A phenylalanine on one of the target's strands is the landmark of this site, set among aliphatic side chains, a few charges and some short loops. The target is an RNA-binding protein from Euryarchaeota, or possibly one domain of it, and the binder is an antibody Fv. Nothing here has been measured: the structures and all effects on binding are computed.

Target: MYIGRSMHIIGNCMIVKCKNIKPEYLGRTVFDEKKRKVGKIIDIFGNVNSPYAKILIGKNKNIILKKDIFLR

Starting Fv: VH: DVQLQESGPSLVKPSQTLSLTCSVTGDSRRLLGVSWIRKFPGNRLEYMGYVDDLEGDYYNPSLKSRISITRDTSKNQYYLDLNSVTTEDTATYYCANFAGHYWGQGTLVTVSA VL: DIVLTQSPATLSVTPGNSVSLSCRASQSVDGLLHWYQQKSHESPRLLIKAVNYRASGIPSRFSGSGSGTDFTLSINSVETEDFGMYFCQQFLGQPLTFGGGTKLEIK

Backbone model:
Amino acid sequence: MYIGRSMHIIGNCMIVKCKNIKPEYLGRTVFDEKKRKVGKIIDIFGNVNSPYAKILIGKNKNIILKKDIFLR
Amino acid sequence: DVQLQESGPSLVKPSQTLSLTCSVTGDSRRLLGVSWIRKFPGNRLEYMGYVDDLEGDYYNPSLKSRISITRDTSKNQYYLDLNSVTTEDTATYYCANFAGHYWGQGTLVTVSA
Amino acid sequence: DIVLTQSPATLSVTPGNSVSLSCRASQSVDGLLHWYQQKSHESPRLLIKAVNYRASGIPSRFSGSGSGTDFTLSINSVETEDFGMYFCQQFLGQPLTFGGGTKLEIK
């Protein structure tokens, strides 16, 4: 399920501009378009028309190059 | 809810190592690591660094090689060590989650001879 | 480091009046700026996420605005519980940095 597109990577975190995100997704693992693990959702903010998610990615260098973010 | 609490000595002598513990209780699904922040006399805040549960870490260059931040996931604890302290390290020390929603109560550490 | 300059350093206000607090960044932070409140003897409390998104539980009298390098926290009709320190904090670049703070005090 498509969540959104990454905007920024800051240290161990990534900011995603979301198209479909819900509060119950906090703590869930997200994936890139090749179904590789990217990280976990640790914060959701913004309004229903412009939601954002903060993803903990650690030092996973493979996901620095990916822009589209998915849930299973 | 998640609760964070700092613990450690309130008084440390110059040249010693300051060692603090951040203990995490409650539902930590959004935590997955902590940042350490300190507040100096005069209300200046300094971001010190972090460690996360995905093996990421960061140390503010202003602290150079004096700082170490580690974790014990089996105890839900995170640790700050600051070597070779001086009176300029006197501050209130906080741990916080990466989103900024959960902060410990803070612990005042005074560095004095 | 990205420097955040807050003004004024101190702001005296009578409860019921409205105020605005300024935060200026040394470079664009692309909207990655938080506002925190810290009352005496308390830990920082997240007020506003990413310029203008109120954190959970924050009253609607708090609002944020700005872009680029210039950001504003507005408090409409200040209440007695609002007195304390206010800090902006950027999260675009490492190290993360805070502004020097604005003290909101009773007139």
């Amino acid at each position: 399920m498509y969540i959104g597109r990454s905007m920024h990577i800051i240290g161990n975190c990534m900011i995603v501009k979301c198209k479909n995100i819900k509060p119950e997704y906090l703590g869930r693992t997200v994936f890139d378009e090749k179904k590789r693990k990217v990280g976990k959702i640790i914060d959701i903010f913004g309004n229903v028309n412009s939601p954002y998610a903060k993803i903990l990615i650690g030092k996973n260098k493979n996901i620095i190059l990916k822009k589209d973010i998915f849930l299973r | 809810d998640v609760q964070l609490q700092e613990s450690g000595p309130s008084l440390v002598k110059p040249s010693q190592t300051l060692s603090l513990t951040c203990s995490v209780t409650g539902d930590s699904r959004r935590l997955l690591g902590v940042s350490w922040i300190r507040k100096f006399p005069g209300n200046r805040l300094e971001y010190m660094g972090y460690v996360d549960d995905l093996e990421g870490d960061y140390y503010n260059p202003s602290l150079k090689s004096r700082i170490s931040i580690t974790r014990d996931t089996s105890k839900n604890q995170y640790y700050l060590d600051l070597n070779s302290v001086t009176t300029e390290d006197t501050a209130t020390y906080y741990c916080a989650n990466f989103a900024g929603h959960y902060w410990g109560q803070g612990t005042l550490v005074t560095v004095s001879a | 480091d990205i420097v955040l300059t807050q003004s004024p350093a101190t702001l005296s206000v009578t409860p019921g009046n409205s105020v605005s607090l300024s935060c200026r960044a040394s470079q664009s932070v692309d909207g990655l700026l938080h506002w925190y409140q810290q009352k005496s003897h308390e830990s920082p409390r997240l007020l506003i996420k990413a310029v203008n998104y109120r954190a959970s539980g924050i009253p609607s009298r708090f609002s944020g605005s700005g872009s680029g390098t210039d950001f504003t926290l507005s408090i409409n009709s200040v209440e007695t519980e609002d007195f304390g320190m206010y800090f902006c904090q950027q999260f675009l670049g490492q190290p993360l940095t805070f502004g020097g703070g604005t003290k909101l005090e009773i007139k």

Numbering runs sequentially along each chain. Antibody residues are labelled heavy-chain or light-chain, and all others belong to the target. Each trial builds on the current lead, initially the starting Fv, and is compared with it.

The first trial swaps Q to W at light-chain position 94, in CDR-L3, where the glutamine only brushes the target's I10 and G11. The variant ranks far lower and has no reliable pose. An indole may be too bulky beside this loop.

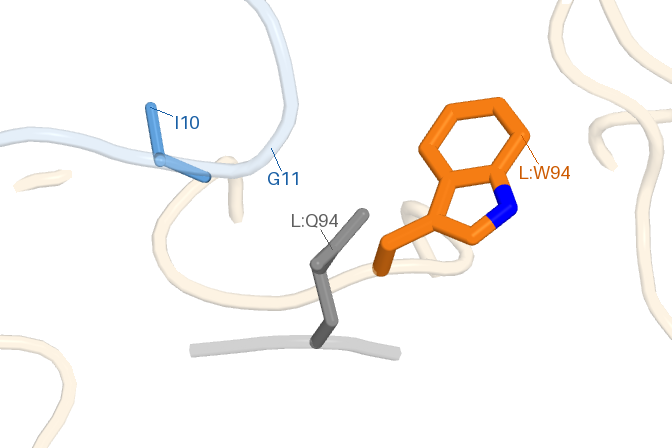
Light-chain Q to W at position 94 near I10 and G11, with the old side chain gray, the new one orange and target residues blue. Only one of the repeated predictions is pictured each time, with dashes for its possible hydrogen bonds; a bond that most other predictions lack is treated as absent in the text.

Next is L to H at light-chain position 32, a CDR-L1 leucine resting against H8. Predicted affinity is much lower, and the complex cannot be placed with confidence. A polar ring is plausibly a poor substitute for aliphatic packing here.

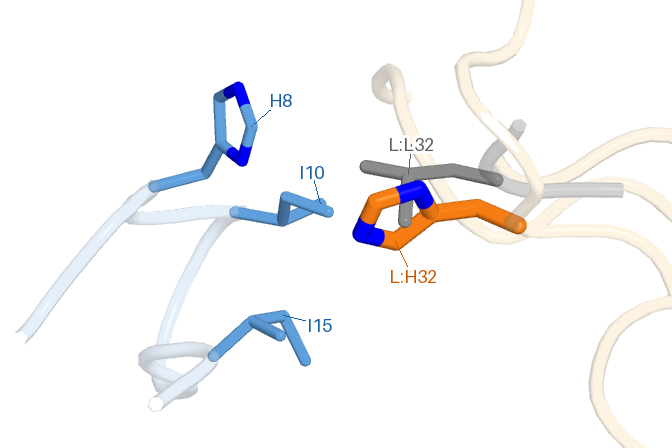
Light-chain L to H at position 32, with target H8, I10 and I15.

In CDR-H2, heavy-chain D52 hydrogen-bonds to N12 and packs against N12 and L56. Swapping D to Q at position 52 is predicted to be severely damaging. No dependable pose emerges, so the lost charge and the extra length both remain suspects.

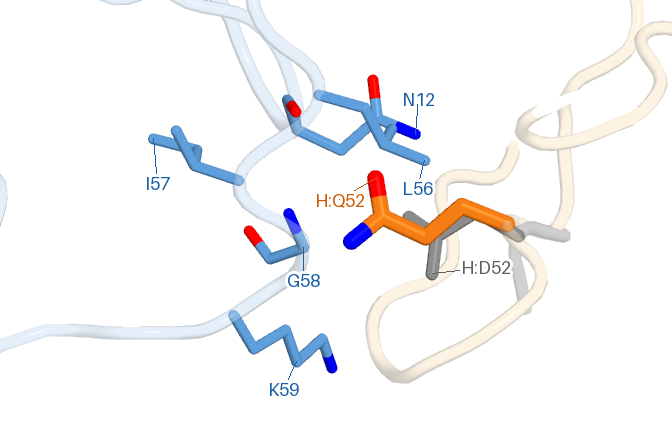
Heavy-chain D to Q at position 52, overlaid on the earlier design's pose, near target N12 and L56.

The following trial pairs R to N at heavy-chain position 29, which has no steady target contact, with D to I at light-chain position 30, which lies against H8. The pair ranks lower. Its pose is uncertain, and although removing a polar partner for H8 could matter, neither swap can be singled out.

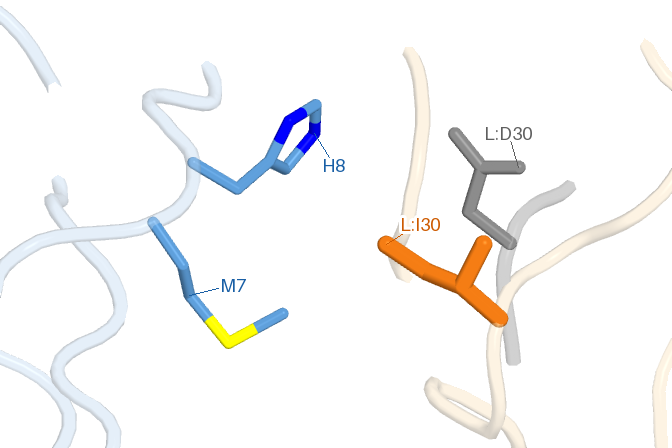
Light-chain D to I at position 30, with target M7 and H8.

Light-chain L92, in CDR-L3, grazes H8 and I10. With L to Q at position 92, the modelled interaction gets weaker. There is no trustworthy pose to inspect, but even this marginal spot may prefer a nonpolar side chain.

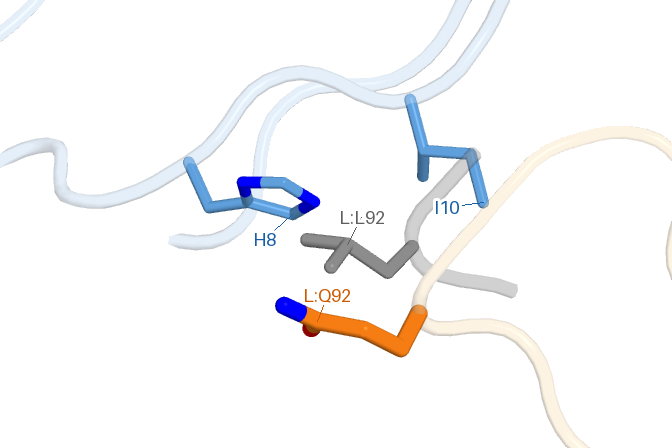
Light-chain L to Q at position 92, with target H8 and I10.

Heavy-chain L32, in CDR-H1, packs against K40 and L56. The swap of L to P at position 32 is computed to be unfavorable. The pose is again unresolved; proline has less reach and constrains the backbone, and either could disturb the loop's fit.

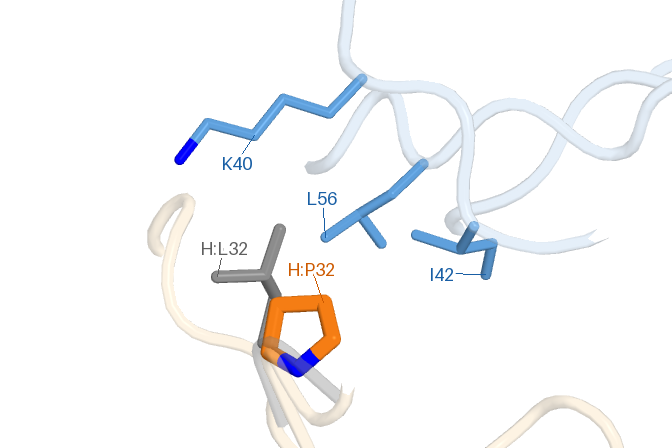
Heavy-chain L to P at position 32, with target K40, I42 and L56.

The same leucine, with its K40 and L56 contacts, then goes from L to M at heavy-chain position 32. This is predicted to be tolerated, ranking about level, and the current lead stays. Methionine keeps those contacts, as one might expect of a similarly sized hydrophobe.

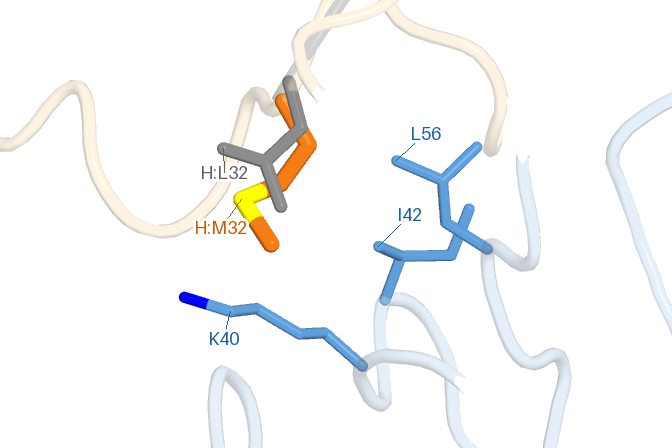
Heavy-chain L to M at position 32, with target K40, I42 and L56.

Another trial combines L to W at heavy-chain position 32, again replacing the leucine on K40 and L56, with Y to S at light-chain position 53, a CDR-L2 tyrosine lying on G46. Predicted affinity is higher, and both swaps enter the current lead. The tryptophan now packs on I42 and the serine on F45.

Elsewhere, heavy-chain Y50 adds a hydrogen bond to N12, heavy-chain E55 forms a backbone hydrogen bond with K59, and heavy-chain F98 reaches N12 but loses its backbone bond to K54. Heavy-chain R30 leaves L26, and light-chain L32 leaves H8. The interface seems to resettle, and the gain cannot be assigned to either swap alone.

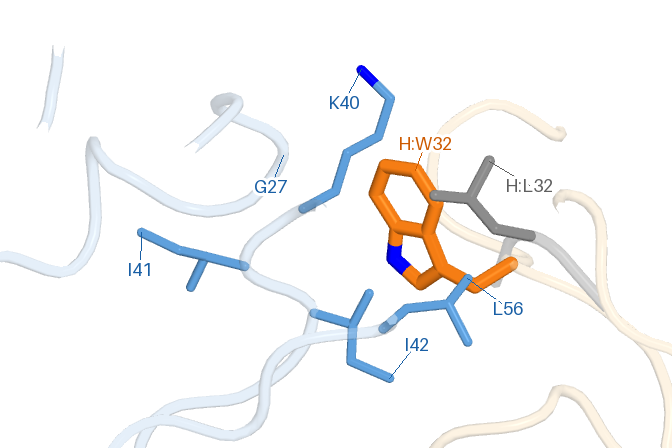
Heavy-chain L to W at position 32, with target G27, K40, I42 and L56.

In this lead, heavy-chain D52 bonds to N12 and packs on L56. With D to R at position 52, the design ranks far lower and lacks a credible pose. Arginine is long, like glutamine, and also brings positive charge near the target's K59.

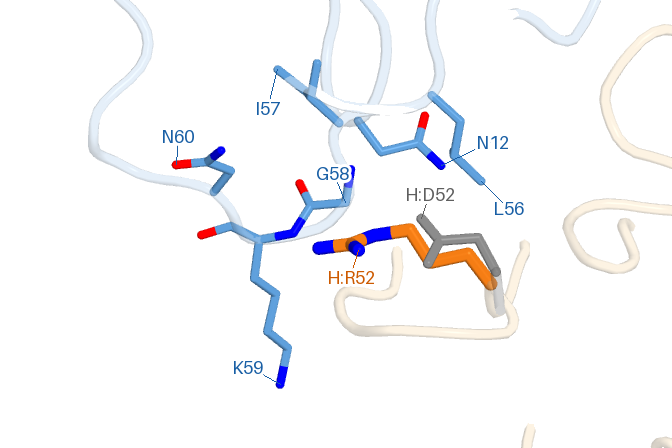
Heavy-chain D to R at position 52, overlaid on the earlier design's pose, near target N12, L56 and K59.

Heavy-chain A99, in CDR-H3, now only skims I42 and D43. Swapping A to T at position 99 is predicted to be advantageous and is carried forward. Threonine packs against both residues, probably filling space that alanine leaves open, and its methyl and hydroxyl suit a partly nonpolar, partly charged surface.

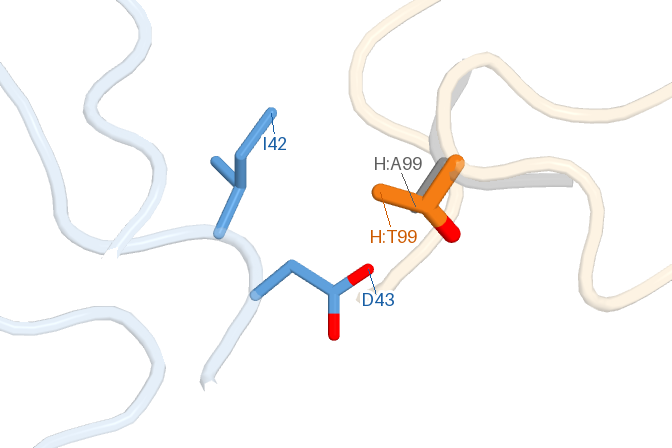
Heavy-chain A to T at position 99, with target I42 and D43.

Then comes T to G at heavy-chain position 99, replacing that threonine on I42 and D43, together with D to E at light-chain position 30, where the aspartate both bonds to and packs on H8. The modelled interaction gets much weaker. Glycine scarcely reaches D43, glutamate keeps the hydrogen bond without the packing, and heavy-chain F98 loses contact with C13. Looser packing is a likely cause, though the two swaps cannot be separated.

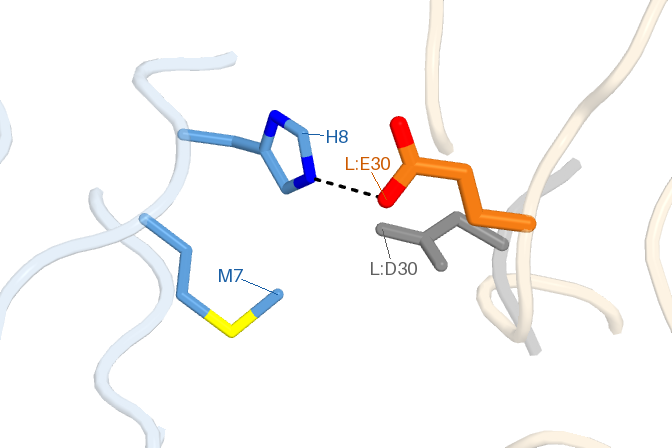
Light-chain D to E at position 30, with target M7 and H8.

The next swap is D to T at heavy-chain position 52, where aspartate bonds to N12 and packs on N12 and L56. It ranks higher and becomes the current lead. Threonine retains only the L56 contact, while light-chain S53 gains a hydrogen bond to the G46 backbone, light-chain F91 meets K54 and light-chain Q94 meets I10. Neither the charge nor the N12 bond is therefore essential in the model. Given the glutamine and arginine results, a compact side chain appears to be what counts.

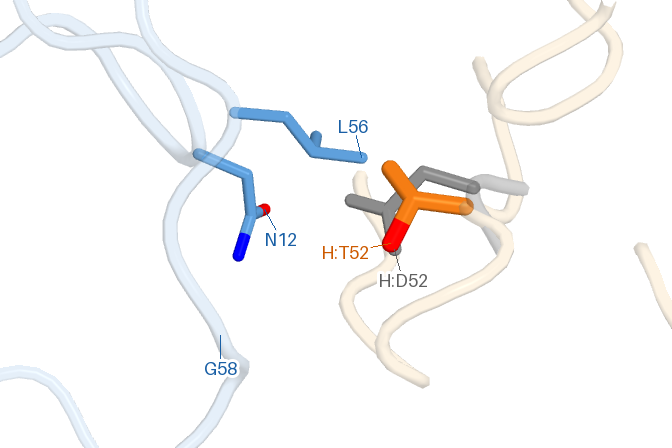
Heavy-chain D to T at position 52, with target N12, L56 and G58.

Nearby, heavy-chain Y50 packs on N12 and hydrogen-bonds to it, backbone included. For Y to N at position 50, predicted affinity is lower. Asparagine hardly reaches N12, and although heavy-chain T52 and D57 pick up contacts there, they apparently cannot replace the tyrosine's ring and hydroxyl.

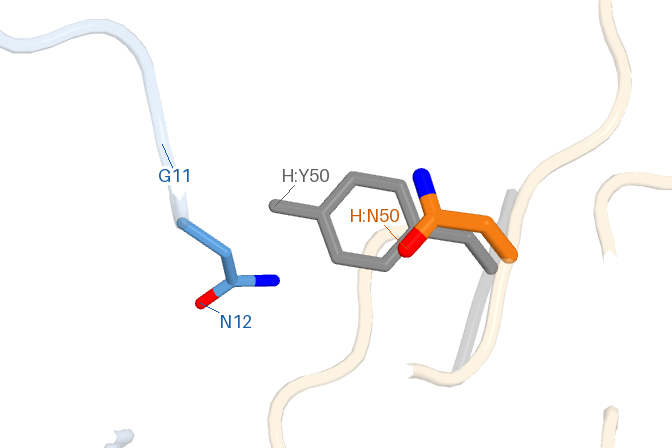
Heavy-chain Y to N at position 50, with target G11 and N12.

Heavy-chain L54, also in CDR-H2, lies across L56, I57 and G58. The swap of L to Q at position 54 is computed to be strongly unfavorable. Glutamine holds only L56, and heavy-chain R30 loses L26, a contact present in the current lead. An amide probably covers this nonpolar stretch poorly.

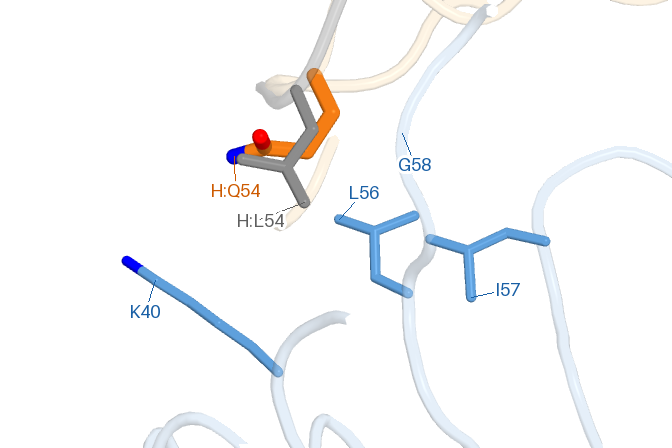
Heavy-chain L to Q at position 54, with target L56, I57 and G58.

Light-chain K49 is a framework residue that forms a salt bridge with D43, bonds to the I44 backbone and packs on F45. Swapping K to W at position 49 is predicted to be highly damaging. Tryptophan packs against D43, F45 and K54, but the salt bridge and hydrogen bond vanish, as does the heavy-chain R30 contact with L26. Covering a carboxylate while removing its counter-charge is the likely cost.

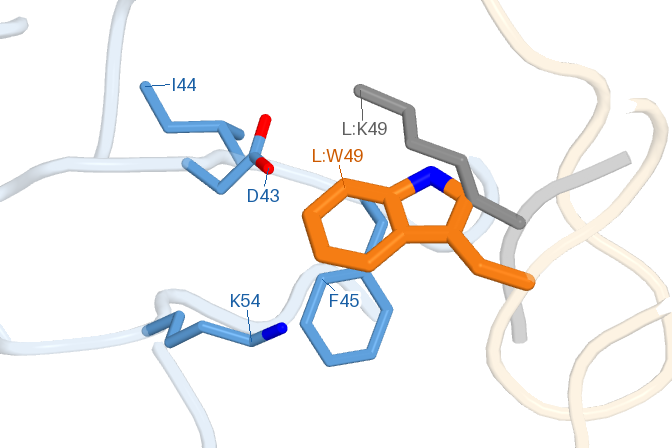
Light-chain K to W at position 49, with target D43, I44, F45 and K54.

In the current lead, heavy-chain W32 spans G27, I42 and L56. With W to G at position 32, the modelled interaction gets weaker. Glycine makes only glancing contact with L56, while heavy-chain F98 loses C13 and light-chain F91 loses F45. Together with the proline and methionine results, this suggests the position needs hydrophobic bulk.

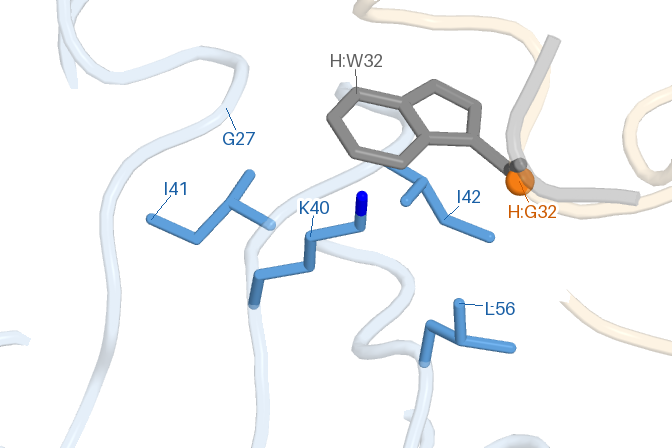
Heavy-chain W to G at position 32, with target G27, I42 and L56.

A trial in CDR-L3 joins F to Y at light-chain position 91, which packs on F45 and K54, with L to I at light-chain position 92, which packs on H8. The combination ranks lower. Isoleucine keeps H8, whereas tyrosine keeps K54 but loses F45. The lost aromatic contact may be responsible, but neither swap is tested alone.

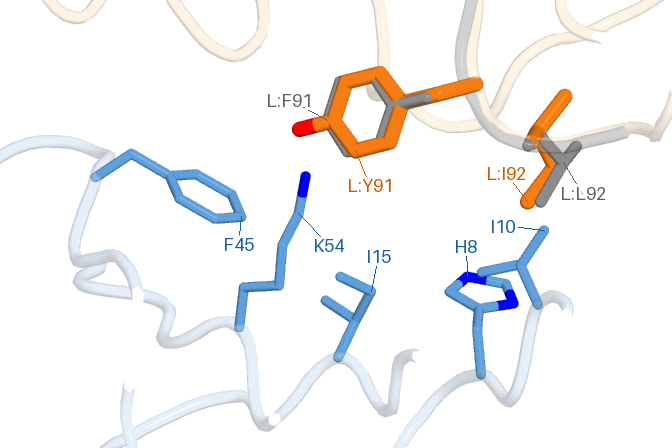
Light-chain F to Y at position 91 and L to I at position 92, with target H8, F45 and K54.

The best design overall carries L to W at position 32, D to T at position 52 and A to T at position 99 in the heavy chain, plus Y to S at light-chain position 53. It ranks far higher than the starting Fv, and its predicted interface is confident.

Final Fv: VH: DVQLQESGPSLVKPSQTLSLTCSVTGDSRRLWGVSWIRKFPGNRLEYMGYVTDLEGDYYNPSLKSRISITRDTSKNQYYLDLNSVTTEDTATYYCANFTGHYWGQGTLVTVSA VL: DIVLTQSPATLSVTPGNSVSLSCRASQSVDGLLHWYQQKSHESPRLLIKAVNSRASGIPSRFSGSGSGTDFTLSINSVETEDFGMYFCQQFLGQPLTFGGGTKLEIK

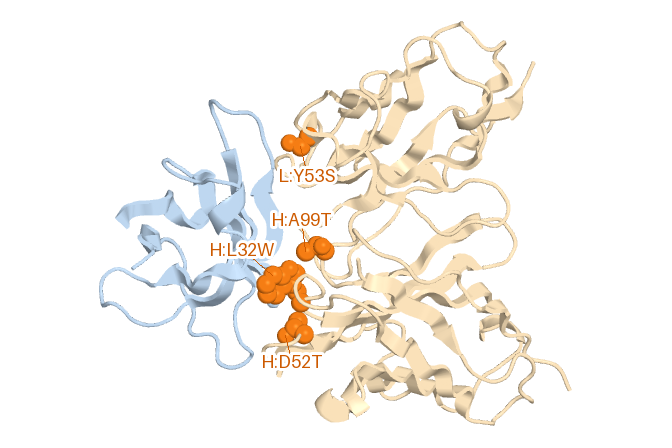
The whole final complex, with the target pale blue, the binder pale orange and side chains that differ from the start as orange spheres.

The predictions favor nonpolar coverage of the target's I42 and L56: a large hydrophobe at heavy-chain 32, leucine at heavy-chain 54 and threonine at heavy-chain 99, alongside heavy-chain F98, which is never varied. Around N12 they favor tyrosine at heavy-chain 50 and a compact residue at heavy-chain 52. D43 is best met by light-chain K49, with light-chain A50, S53 and F91 gathered around F45. Near H8, the preferred arrangement keeps light-chain L32, L92 and D30, though the aspartate is only changed in paired swaps.

The predictions argue against long side chains at heavy-chain 52, glycine or proline at heavy-chain 32, polar replacements for the leucines at heavy-chain 54 and light-chain 32 and 92, and tryptophan at light-chain 49 or 94.